Client: The target is an ankyrin repeat domain-containing protein from Guillardia theta.

Target sequence: MKQLSIVLVLGWLLACPHATASVELDGHAFLDAVARGEEQAVNEMLSSGINPDQVLTPSGETAVHLAALSGNLNILHALLQAGANVNVITTGSDGLLPIEKRTPLMWFASSCQVDGVQALVDAGARADIENENGQTVLALIQNHVGDECAKVRKILQELEKKGREYNEAMKSDT

Starting minibinder: MSRREEEALRRRAKRFRQRAKEYIRSGKSSPEVSEELEAGLRQLRREMRELGDQEYVKQLSDLLIYIPILDALARR

Predicted structure:
């Protein structure tokens, strides 16, 4: 039982200034905790009702993108259960980090994180989104080597196959 | 805070932000430098928040997010 919950239940006409400032600050703190793999902090912020898509990095990274940096699968699952959008494409930094326009699936796939890729696919990640060079996620990892990268390519090839089959079905309905 | 104190703060903040940007652009992470820069950026953010400069607070917050990104990319 939290003492702050009691204050909120009493129905203050003005939002508590500390609670309001905490929510705004929590957006950046939330992204930092995700990027650093601070699983308990992430879970606590999600439980407090933070919208996982509310704050983006200046390049447009969501919390789902940043989950690829730690490789903490529990954080990724928590974000997905909170309804995070898995298909946001970044805007690309204008010079601070050399980060291209990418989806979360592209970040996880580029580091060949098999379980993360599967979790994103299960949550509705699209393999057909292109970066600024016209590359899909499969094109980005075509030359990556190793068993994990091969598993990722297999997952993504199946996802593209399902996408083609869906598109063909939509044409036959017209 | 006096005008002179505010001007000194803004000069210090400008130099520190530039150092942080150069570090991030280098693509090379050092745990000691990252910790130092994070601590300094958090201090400056508190001071700019006290001044009410919300745009500067946002700029400092954005830099603070990039340091763990750099650290994680360097671990790969």
């Amino acid at each position: 039982m939290k003492q702050l919950s009691i204050v909120l239940v009493l129905g203050w006409l003005l939002a508590c200034p500390h609670a309001t400032a905490s929510v705004e600050l929590d957006g950046h703190a939330f992204l930092d905790a995700v990027a650093r793999g601070e699983e308990q902090a992430v879970n606590e912020m999600l439980s407090s009702g933070i919208n996982p898509d509310q704050v983006l990095t200046p390049s447009g990274e969501t919390a789902v993108h940043l989950a690829a940096l730690s490789g903490n699968l529990n954080i990724l699952h928590a974000l997905l259960q909170a309804g995070a959008n898995v298909n946001v494409i970044t805007t690309g930094s204008d010079g601070l980090l050399p980060i291209e326009k990418r989806t979360p699936l592209m970040w996880f796939a580029s580091s060949c994180q098999v379980d993360g890729v599967q979790a994103l696919v299960d949550a509705g990640a699209r393999a057909d989104i292109e970066n600024e060079n016209g590359q899909t996620v499969l094109a980005l990892i075509q030359n990556h080597v190793g068993d994990e990268c091969a598993k990722v390519r297999k997952i993504l090839q199946e996802l593209e196959k399902k996408g083609r089959e869906y598109n063909e079905a939509m044409k036959s309905d017209t | 805070m006096s005008r002179r104190e505010e001007e000194a703060l803004r000069r210090r903040a400008k130099r520190f932000r530039q150092r942080a940007k150069e570090y991030i652009r280098s693509g090379k992470s050092s745990p000691e430098v990252s910790e130092e820069l994070e601590a300094g950026l958090r201090q400056l953010r508190r001071e700019m928040r006290e001044l009410g400069d919300q745009e500067y607070v946002k700029q400092l917050s954005d830099l603070l997010i990039y340091i763990p990104i750099l650290d994680a990319l360097a671990r790969r």

Consultant: All structures and binding outcomes here are computed predictions, not measurements.

Client: The first trial is Q54K+I69K+A72K. In the binder's third helix, Q54 has no steady target contact, I69 rests on target L66, L69 and L97, and A72 on target L69. What happens?

Consultant: Predicted binding is about the same, so the start remains the working design. The binder shifts. K69 forms a salt bridge with target E61 and lies against L69, L97, I99 and W107, while K72 hydrogen-bonds to the target's A68 backbone. Losses at binder I65 and Y66 may offset these gains.

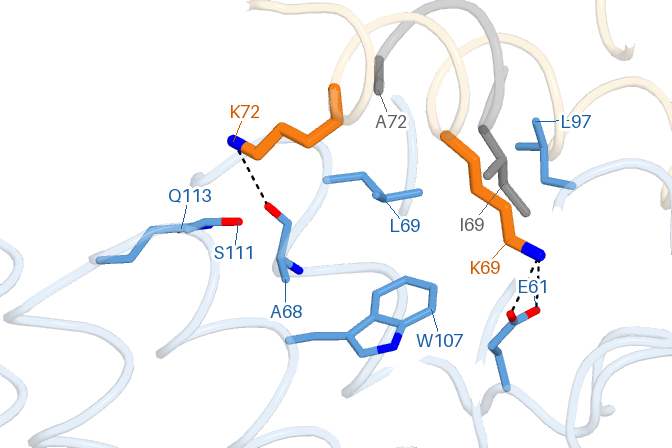
I69K+A72K near target E61, A68, L69 and W107, with old side chains gray, new ones orange and target residues blue. Throughout, dashed lines are the polar contacts of just the one model drawn; a bond that most other predictions lack is treated as absent in the text.

Client: What about R25E+Y66W+I69V? R25 touches target L96, and I69 its leucine cluster. Y66 rests on target P58, L96 and L97 and hydrogen-bonds to S59.

Consultant: The combination is expected to hurt and is dropped. No reliable bound arrangement emerges, so the contacts cannot show which change is responsible.

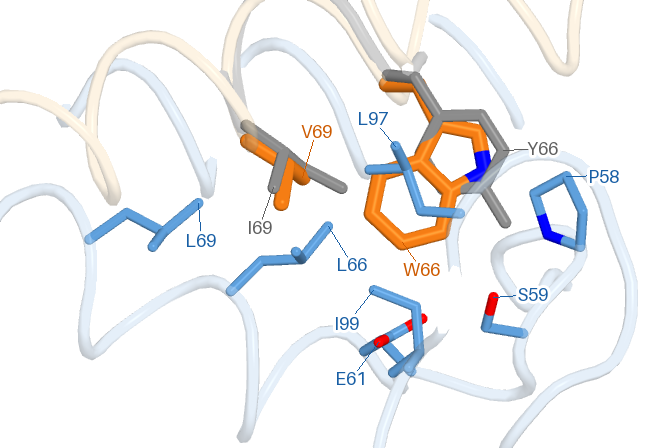
Y66W+I69V beside target P58, S59, L66, L69 and L97.

Client: And R49P+Y66W+R75E? Y66 has those same partners, R49 has no steady one, and R75 grazes target L69.

Consultant: Predicted binding is weaker, and the placement is again uncertain. Proline could disrupt helix 2, or tryptophan could fit poorly at binder position 66, but neither is tested alone.

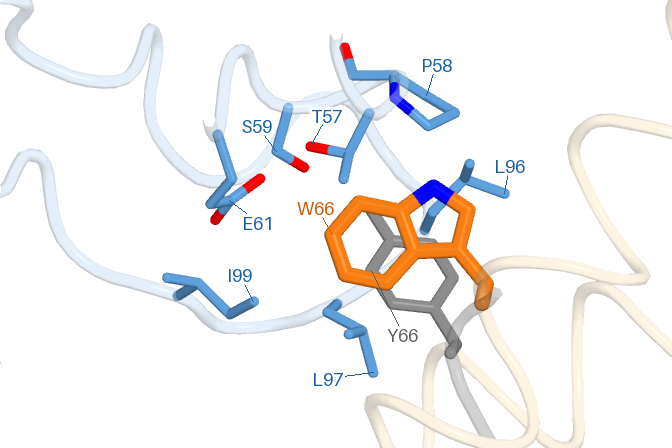
Y66W among target P58, S59, L96 and L97.

Client: Next is R42L+P68V. R42, in helix 2, makes no lasting target contact, and P68, in helix 3, lies against target R36.

Consultant: This is predicted to bind more tightly and becomes the working design. V68 meets target A35 as well as R36, while L42 has no steady partner. The binder shifts, bringing K58 and D62 to target H28, and I65 to target D32. Removing proline may make helix 3 more regular, though the gain belongs to the pair.

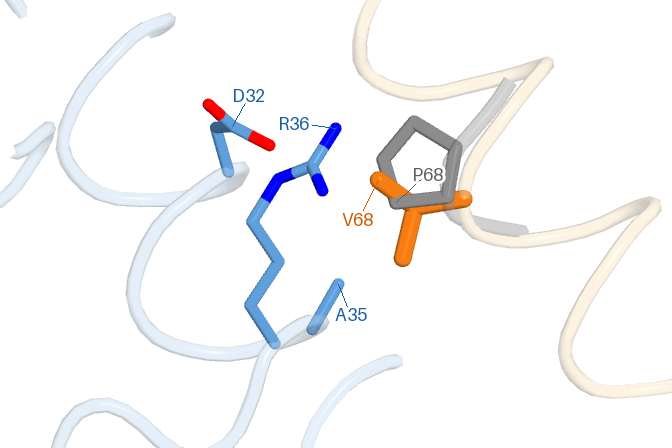
P68V beside target D32, A35 and R36.

Client: How does L63W+I65Y fare? L63 only brushes target L96, while I65 nestles against target L31, D32 and L66.

Consultant: It is predicted to be very damaging, with no dependable placement. Large aromatic rings may crowd helix 3 away from the target, although their separate effects are unknown.

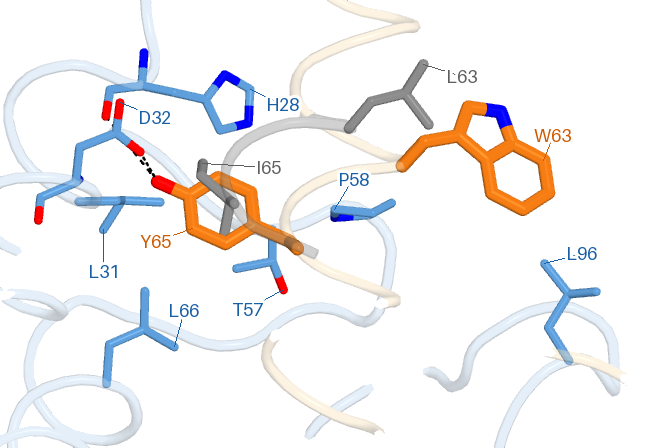
L63W+I65Y with target L31, D32, L66 and L96.

Client: What of E38Y+L70D? E38, in helix 2, forms a salt bridge with target R36, and L70 hardly reaches target L97.

Consultant: The pair is predicted to bind more weakly, and its position is unresolved. Tyrosine cannot keep the salt bridge, and aspartate puts a charge near a hydrophobic side chain. Either could be costly.

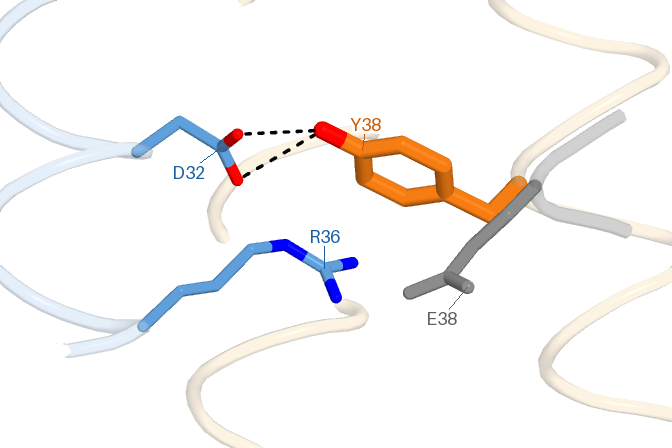
E38Y near target D32 and R36.

Client: Then S61G+D62L+L63F? S61 touches target H28, D62 hydrogen-bonds to that histidine and contacts target P58, and L63 skims target L96.

Consultant: Predicted binding is much weaker, so the working design stands. There is no trustworthy complex to inspect. Glycine might loosen helix 3, or phenylalanine might crowd its neighbours, but this trial cannot separate the changes.

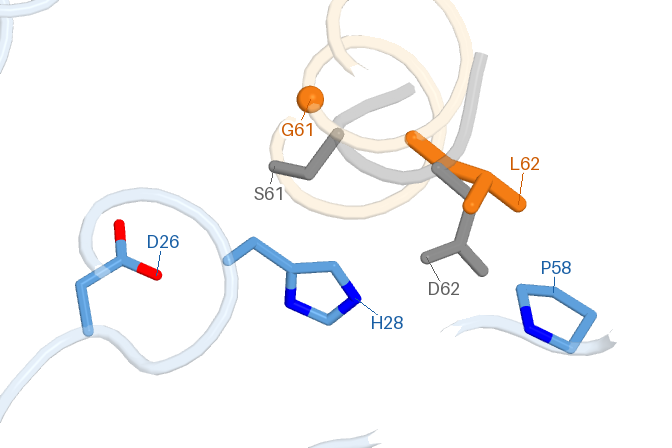
S61G+D62L beside target D26, H28 and P58.

Client: What does R25K do? That arginine, in helix 1, leans on target L96.

Consultant: It is predicted to be tolerated, with no clear gain, and is not kept. Lysine holds the same contact, and binder I69 picks up target W107. The hydrocarbon stem common to arginine and lysine probably serves here.

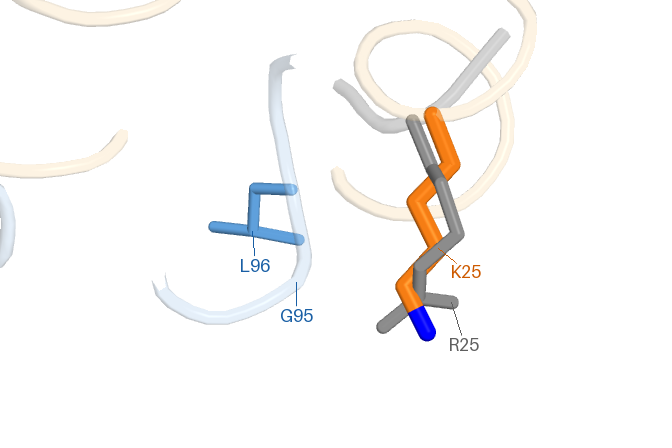
R25K next to target G95 and L96.

Client: And K58Y, where the helix 3 lysine lies against target H28?

Consultant: Predicted binding is essentially unchanged, so K58 stays. Tyrosine also rests on the histidine, suggesting that either a chain or a ring can supply this contact.

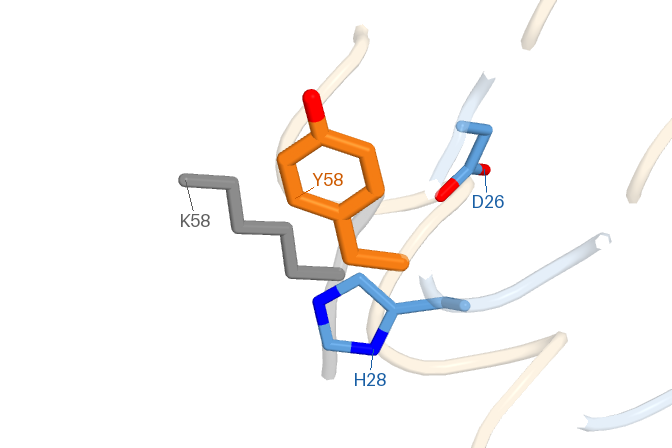
K58Y next to target D26 and H28.

Client: How about I24R? This helix 1 isoleucine sits against target L96 and L97.

Consultant: That is expected to hurt badly, and the binder no longer has a convincing placement. The target's leucines likely need a compact hydrophobic partner, which a long, charged arginine replaces poorly.

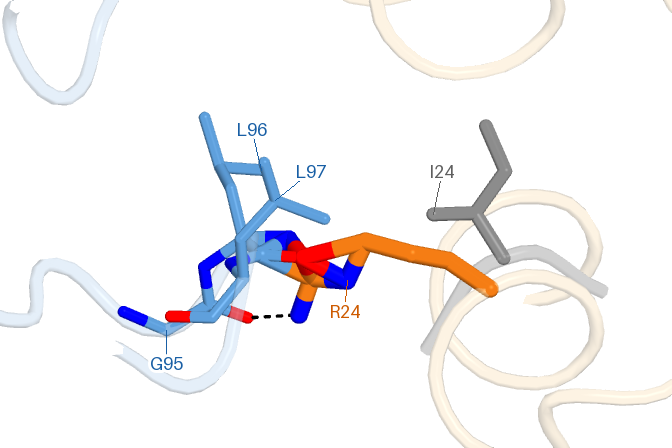
I24R beside target G95, L96 and L97.

Client: Next comes S61F+D62Q. Both old residues contact target H28, D62 through a hydrogen bond, and D62 also meets target P58.

Consultant: The result is weaker predicted binding. F61 reaches target H28, L31 and T57, while Q62 keeps target P58 and hydrogen-bonds to S59. However, the binder moves, pulling K58 off target H28 and I65 off target L31 and D32. The new contacts seem to be worth less than those displaced.

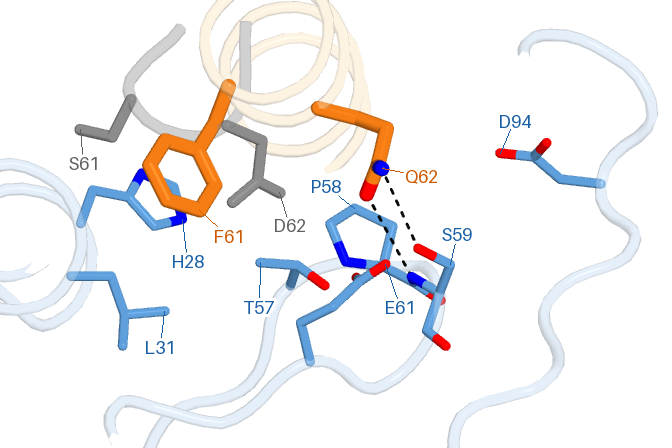
S61F+D62Q among target H28, L31, T57, P58 and S59.

Client: What about D62L alone, replacing that same aspartate beside target H28 and P58?

Consultant: It is predicted to be advantageous and joins the working design. Leucine fits against target H28, T57 and P58, although binder Y66 loses its hydrogen bond to the target's S59 backbone. Nonpolar packing probably suits this spot better than a partly buried charge. The earlier loss with S61G+D62L+L63F therefore points to the other changes, or to the combination.

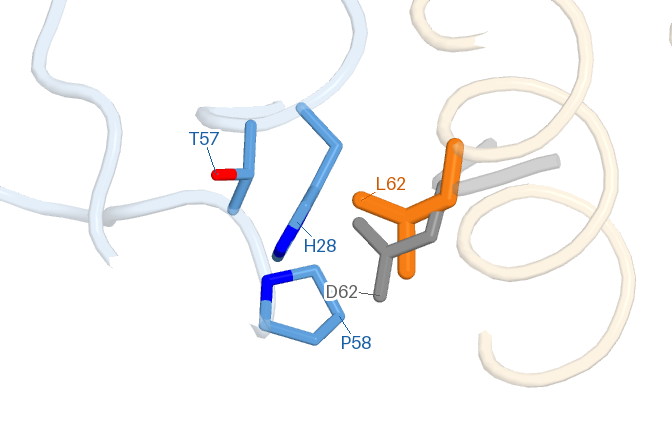
D62L with target H28, T57 and P58.

Client: And I69K alone? The isoleucine still contacts target L66, L69 and L97.

Consultant: This is expected to help and is carried forward. Lysine trades the leucine contacts for a salt bridge with target E61. Binder L42 now meets target R36 and binder L64 meets target D32, while Y66 lets go of target S59 and L97. The benefit could come from the bridge or from the adjustments elsewhere. The same change was part of a neutral trial earlier, so its surroundings appear to matter.

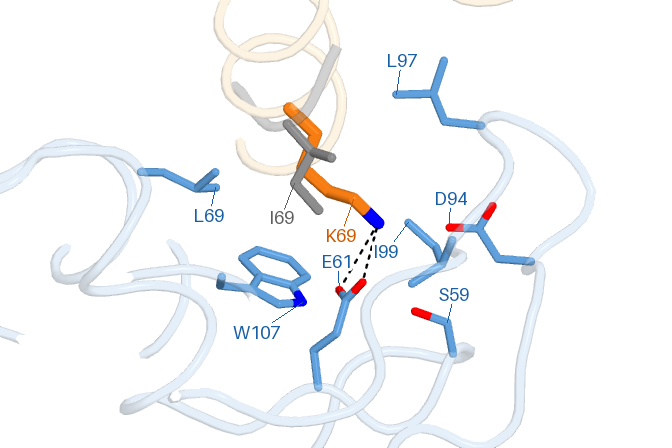
I69K near target E61, L69, L97 and W107.

Client: What happens with Y56M+Y66N+K69E? Y56 has no steady target contact, Y66 hydrogen-bonds to target D94 and lies on D94 and L96, and K69 pairs with target E61.

Consultant: Predicted binding is stronger, making this the working design. N66 keeps the hydrogen bond to target D94, M56 has no steady partner, and E69 sits close to the similarly charged target E61. The contacts do not explain the gain, since those glutamates should repel. Evidently the salt bridge is dispensable in this combination, but no single change can take the credit.

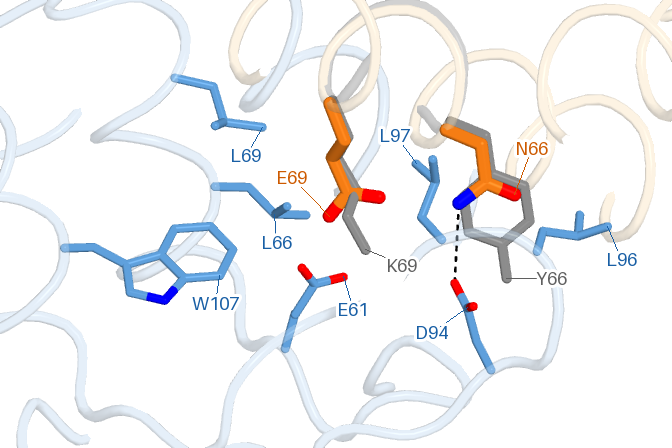
Y66N+K69E near target E61, D94, L96 and L97.

Client: And R75W? The arginine, near the end of helix 3, makes only glancing contact with target L69.

Consultant: It is predicted to bind far more weakly and is dropped. Tryptophan settles on target R36, the binder shifts, and N66 loses its hydrogen bond to target D94. The ring may favor an arrangement that suits the rest of the interface less well.

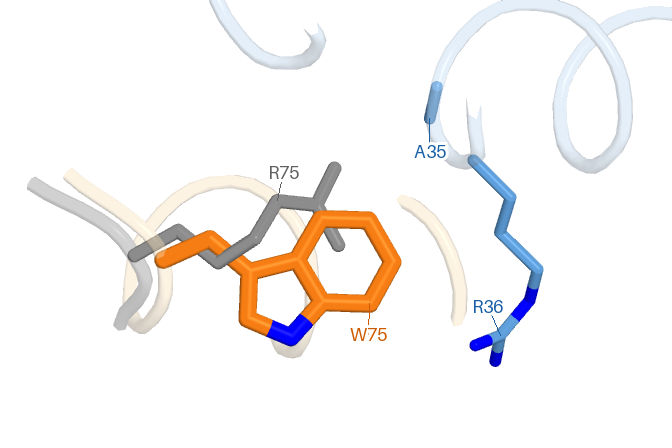
R75W near target A35 and R36, with the old binder laid onto the new pose.

Client: Which design is best overall?

Consultant: The one carrying R42L+Y56M+D62L+Y66N+P68V+I69E, which is predicted to bind much more tightly than the start, with a confidently modelled interface.

Final sequence: MSRREEEALRRRAKRFRQRAKEYIRSGKSSPEVSEELEAGLLQLRREMRELGDQEMVKQLSLLLINIVELDALARR

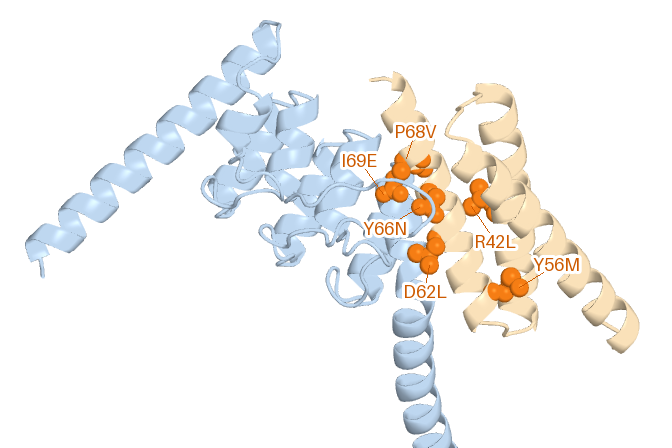
The whole final complex, with the target pale blue, the binder pale orange and side chains that differ from the start as orange spheres.

Client: So what does this target want from a binder?

Consultant: The predictions favor modestly sized hydrophobic side chains along helix 3: L62 against target H28, T57 and P58, I65 against target L31, D32, T57 and L66, and V68 against target A35, R36 and L69. Binder I24 covers the target's loop at L96 and L97, supported by binder R25 and L70. From helix 2, E38, R45 and R49 offer opposite charges to target R36, D32 and D26, respectively, while binder N66 hydrogen-bonds to target D94.

There is latitude elsewhere in the binder. Position 25 accepts lysine, 58 accepts tyrosine, and 69 need not be hydrophobic. The predictions argue against arginine at 24 and tryptophan at 75. Less certainly, because these changes come in groups, they discourage large aromatics at 61, 63 and 65, tryptophan at 66, aspartate at 70, losing E38, and putting proline or glycine inside a helix. A new contact is expected to help only when it outweighs what it displaces.